# A minibinder against a Verrucomicrobiota histidine kinase

The surface our binder covers, on a histidine kinase from Verrucomicrobiota, runs from a cluster of acidic side chains, across loops bearing valine and leucine, to a helix with exposed aromatic rings.

The target sequence: MRKKILIVEDDADLLSLLRLTLKQRGHSVATASNGIEALKKARSLLPDLMVLDLVLPELDGFAVCETLRKHRETANIKVVMLTGLSSEFTRYAGFEAGCNDYVTKPFTPAEIVSKIDYWLKQGSDAMAEDSFISEQSVSQARGR

The starting binder, with 63 residues in three helices: MDESFERFENSDDPEERRLFEEFRDLVEELRRNPDASPDVRARLKRKARRAAMRLLRYAKRNR

Every structure and binding outcome here comes from computation rather than experiment. Each variant is made from the best design so far, the template, and compared with it. Replacements are always in the binder.

## The helices across the target face

Where R49Q+K60R is made, predicted affinity slips. In the template, binder Arg49 pairs with target Glu66, and binder Lys60 with the target's acidic cluster of Glu9, Asp10 and Asp53. The variant cannot be placed reliably, so disruption of these salt bridges is only a plausible explanation.

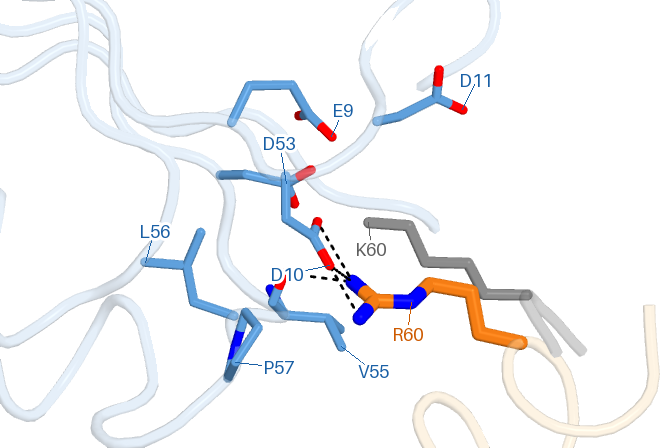
K60R near target Glu9, Asp10 and Asp53, with the old side chain gray, the new one orange and target residues blue. These views use one predicted model apiece and draw its polar contacts as dashes; only those that persist from model to model count as bonds in the text.

The R31E+A48R variant is predicted to engage the target about as strongly as the template does. Both new side chains hydrogen-bond to target Tyr92, but the binder shifts, and its positions 27 and 48 leave target Phe89. Gains and losses may cancel, and the template stays.

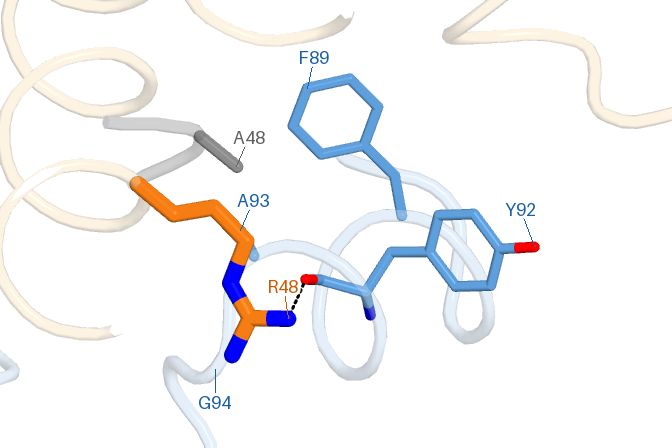
A48R beside target Phe89, Tyr92 and Ala93.

Next is A52L, and modelled binding improves. Binder Ala52 only grazes target Leu85, whereas leucine rests against target Phe62, Leu85 and Thr90. The larger, branched side chain probably fills a gap and shields nonpolar surface from water. This becomes the template.

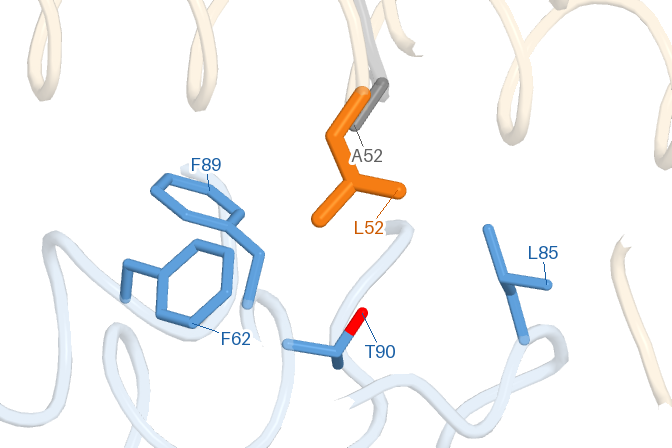
A52L among target Phe62, Leu85, Phe89 and Thr90.

## The target's tail and aromatic helix

Carrying R31Q, the binder is essentially unchanged in predicted binding. Binder Arg31 brushes Gln140 in the target's tail, while the glutamine lies against target Arg142 and hydrogen-bonds to it through backbone. These tail contacts seem to add little, and the replacement is not kept.

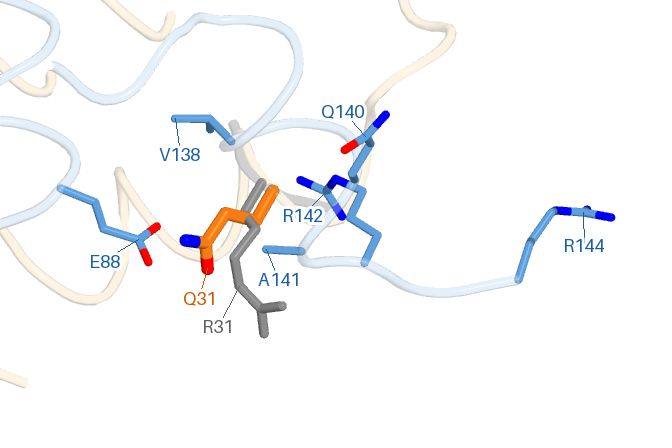
R31Q near target Gln140, Ala141 and Arg142.

Where P34A+K45F is made, computed affinity climbs. Binder position 34 loses its contact with target Ala141. Binder Lys45, which touches and hydrogen-bonds to target Tyr92, gives way to a ring spanning target Phe89, Tyr92, Ala93 and Glu96. That broader packing is a likely contributor, though the replacements are not separated. Both carry forward.

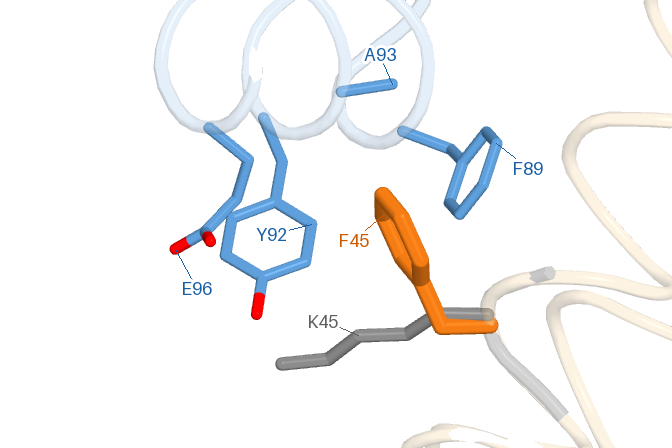
K45F against target Phe89, Tyr92, Ala93 and Glu96.

## Along the binder's third helix

The M53N+K60N variant is predicted to engage the target far less strongly than the template does, and has no dependable placement. Binder Met53 normally covers target Val55, Asp60 and Phe62, while binder Lys60 reaches the acidic cluster. Short, neutral asparagine presumably supplies neither the same packing nor the charge.

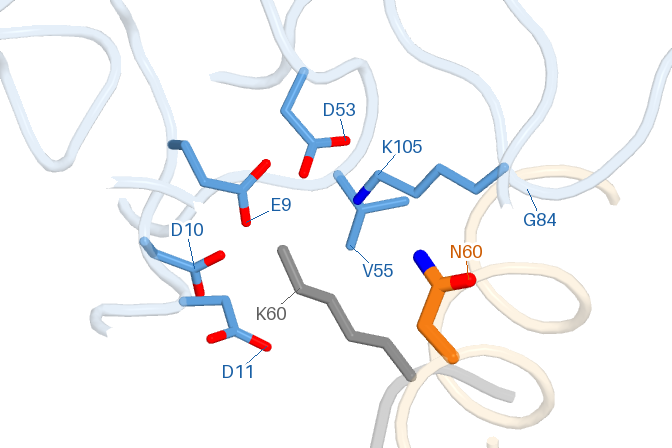
K60N near target Glu9, Asp10, Asp53 and Lys105.

With L52N+M53Y, modelled binding deteriorates sharply. Binder Asn52 trades leucine's packing for a hydrogen bond to target Thr90. Binder Tyr53 keeps target Val55 and Asp60 and bonds to the backbone of target Leu56. Neither position now touches target Phe62, suggesting that hydrogen bonds poorly repay the lost nonpolar contact.

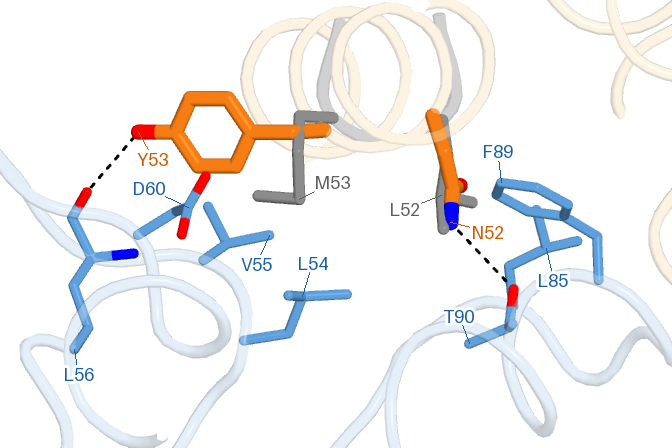
L52N+M53Y with target Val55, Leu56, Asp60 and Thr90.

Carrying R49K+L52W, the binder is impaired in predicted binding. Binder Lys49 preserves the bridge to target Glu66, but Trp52 loses leucine's contacts with target Phe62 and Leu85. The binder shifts, and its Lys60 parts from target Glu9. Tryptophan may simply be too bulky here.

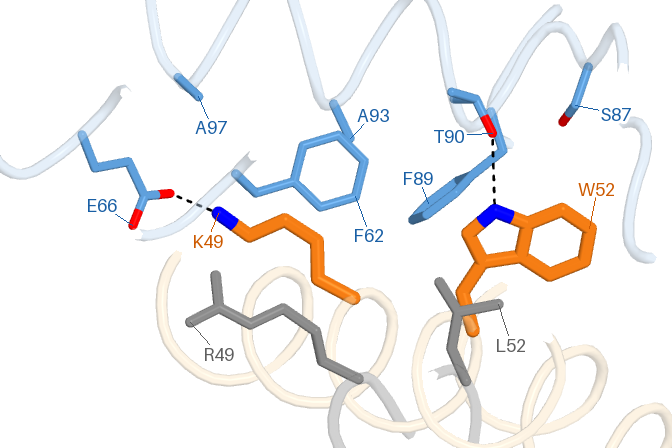
R49K+L52W near target Phe62, Glu66, Phe89 and Thr90.

Where M1S+R57T is made, expected affinity climbs. Binder Ser1 skims target Ser86, where methionine has no lasting contact. Binder Thr57 only grazes target Val55, giving up arginine's packing there and its hydrogen bond to the backbone of target Leu56. The contacts do not explain the gain. Both replacements enter the template.

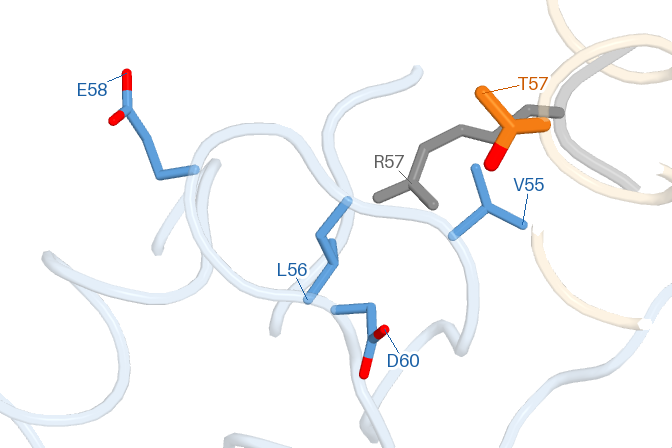
R57T near target Val55, Leu56, Glu58 and Asp60.

## Around target Leu85 and Phe89

The F5L+R31K variant is modelled to engage the target about as strongly as the template does. Binder position 5 still meets target Leu85 and Ser87, and position 31 still pairs with target Glu88. Conserved chemistry probably accounts for the tie, and neither replacement is kept.

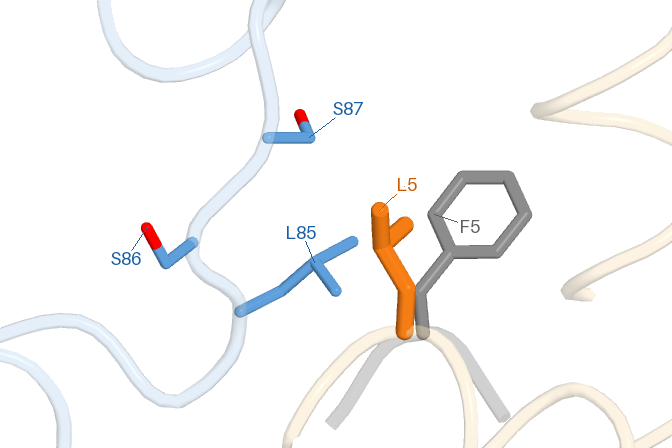
F5L beside target Leu85, Ser86 and Ser87.

For L30Q+A48W, predicted binding deteriorates greatly. Binder Leu30 and Ala48 both rest on target Phe89. Glutamine loses that contact, while tryptophan extends to target Tyr92 and Ala93. The binder moves, and its Phe45 and Arg49 lose target Phe89, so the large ring may be displacing its neighbours.

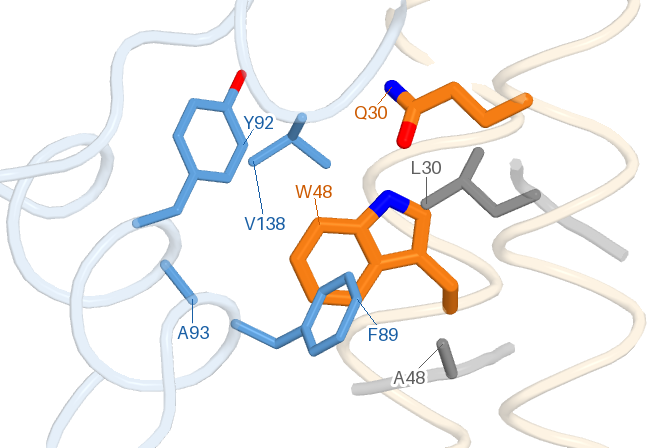
L30Q+A48W around target Phe89, Tyr92 and Ala93.

Carrying S4G+R50A, the binder is about unchanged in computed binding. Glycine loosens binder position 4 from target Leu85, and binder position 50 has no steady partner before or after. Neither original side chain seems essential, and the template stands.

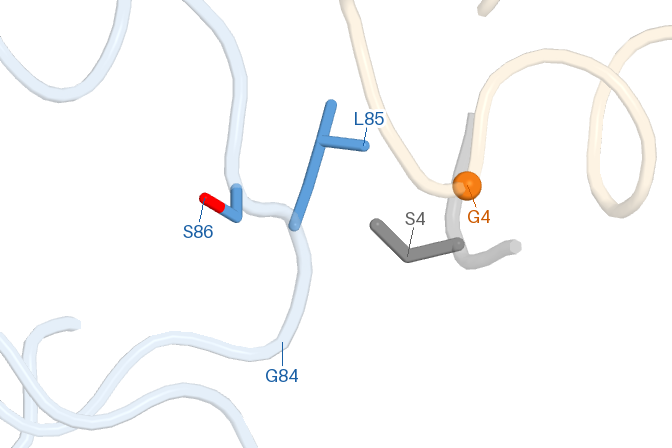
S4G beside target Gly84, Leu85 and Ser86.

## The acidic cluster and neighbouring loops

Where M53K+K60A is made, predicted affinity falls steeply, and no trustworthy arrangement emerges. Alanine cannot form binder Lys60's salt bridges, and Lys53 brings a charge where methionine lies on target Leu54, Val55, Asp60 and Phe62. Either replacement could be responsible.

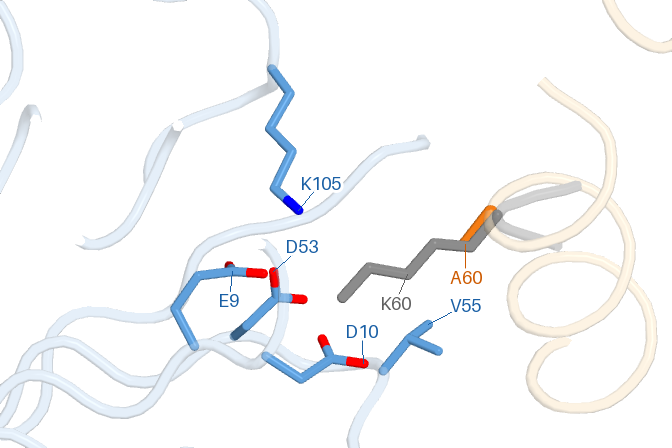
K60A, laid onto the earlier design's pose, near target Glu9, Asp10 and Asp53.

The S1L variant is expected to engage the target less strongly than the template does. The light touch on target Ser86 disappears, as does the bridge from binder Arg63 to target Asp11. A small polar residue may suit this terminus better than leucine or methionine, though the contacts offer little explanation.

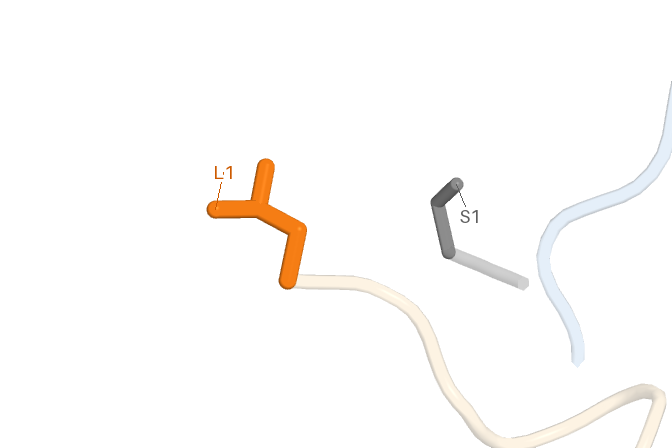
S1L, with the old binder laid onto the new pose and no target residue close enough to draw.

With S4H+M53H, modelled binding deteriorates severely. In the template, binder Ser4 lies against target Leu85, and binder Met53 covers the patch around target Val55. A rigid, polar ring might fit poorly at either site, but the variant's placement is too uncertain to tell.

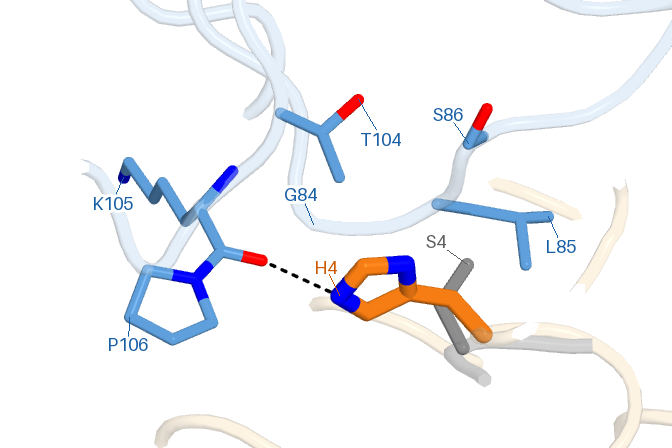
S4H near target Gly84, Leu85, Ser86 and Lys105.

Carrying R31S+M53N, the binder is weaker in predicted binding. Binder Ser31 loses the bridge to target Glu88, and binder Asn53 exchanges methionine's packing for a hydrogen bond to target Asp60. Since position 31 tolerates other replacements, the lost packing is the likelier cause.

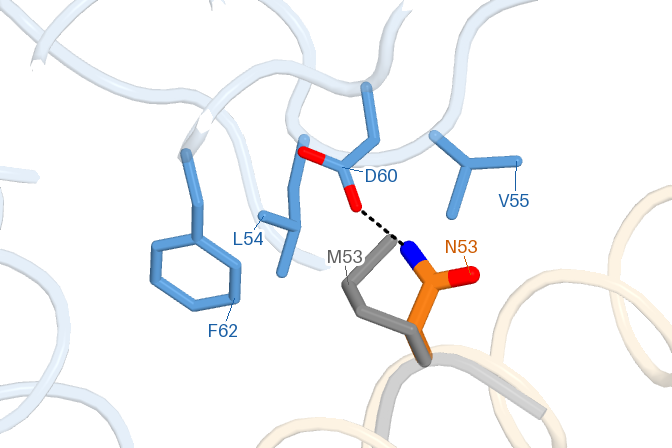
M53N beside target Leu54, Val55, Asp60 and Phe62.

## The target's aromatic face

Where S4Q+F45M is made, computed affinity slips. Binder Gln4 keeps target Leu85 and adds a hydrogen bond to the backbone of target Ser86. Binder Met45 retains target Phe89, Tyr92 and Ala93 but loses Glu96. A flexible chain may cover this surface less well than a flat ring.

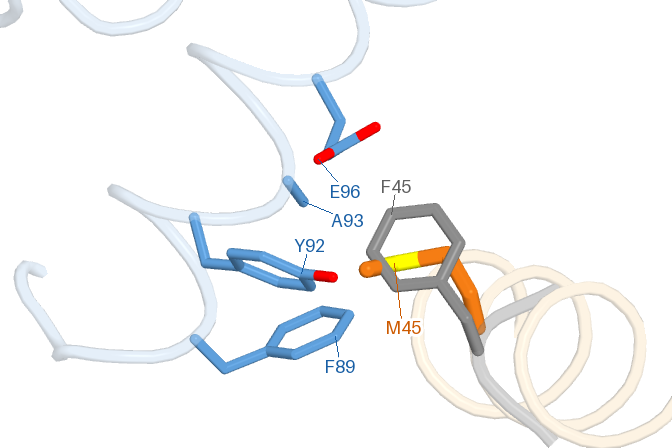
F45M with target Phe89, Tyr92, Ala93 and Glu96.

The F45L+R63K variant is predicted to engage the target far less strongly than the template does. Binder Leu45 touches the same residues as phenylalanine, but binder Arg49 loses target Phe89 and binder Leu52 loses target Thr90. Binder Lys63 also drops the bridge to target Asp11. That bridge vanishes without evident cost in S4G+R50A, which points tentatively to the missing ring.

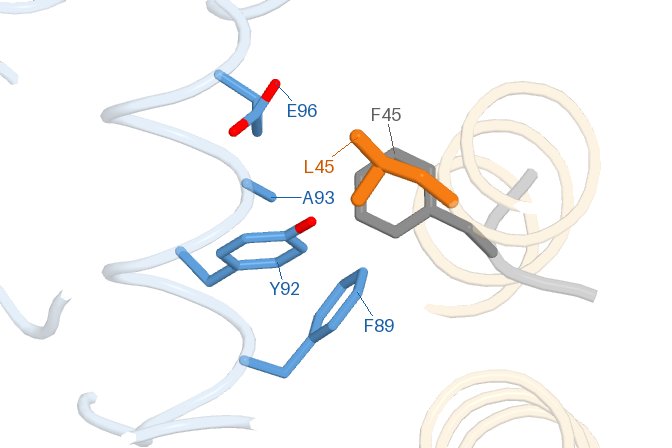
F45L against target Phe89, Tyr92, Ala93 and Glu96.

For R49K+L52G, modelled binding deteriorates sharply. Binder Lys49 keeps target Phe62, Phe89 and Glu66, losing Ala93, while Gly52 gives up all of leucine's packing. An emptied gap is the natural inference, although lysine is never tested alone.

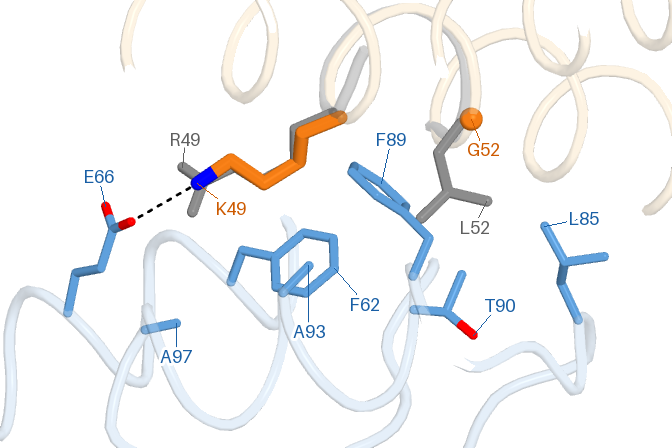
R49K+L52G among target Phe62, Glu66, Phe89 and Thr90.

## The whole interface

The best design carries M1S+P34A+K45F+A52L+R57T. It is predicted to bind far better than the starting binder, with a confidently modelled interface.

Its sequence: SDESFERFENSDDPEERRLFEEFRDLVEELRRNADASPDVRARLFRKARRALMRLLTYAKRNR

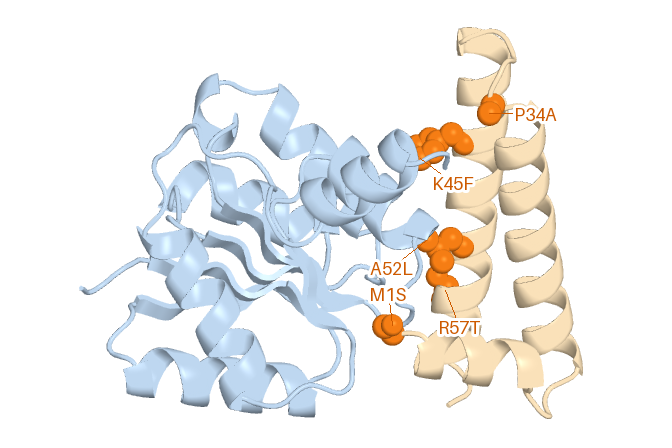
The final complex, with the target pale blue, the binder pale orange and side chains that differ from the start as orange spheres.

So what does this target want? The predictions favor a nonpolar stripe along the binder's third helix: an aromatic ring at 45 against target Phe89 and Tyr92, a leucine at 52 between target Phe62 and Thr90, and a methionine at 53 over target Val55. Hydrophobic residues on the other helices cover target Leu85 and Phe89. The predictions also favor keeping binder Arg49 beside target Glu66, and binder Lys60 in the acidic cluster. Most of these preferences are inferred from paired replacements, while leucine over alanine at 52 and serine over leucine at 1 are shown singly.

The predictions disfavor variants with polar residues at binder positions 52 or 53, glycine at 52, tryptophan at 48 or 52, or a neutral residue at 60. Added hydrogen bonds repeatedly bring no net gain when they come at the expense of well-fitted packing.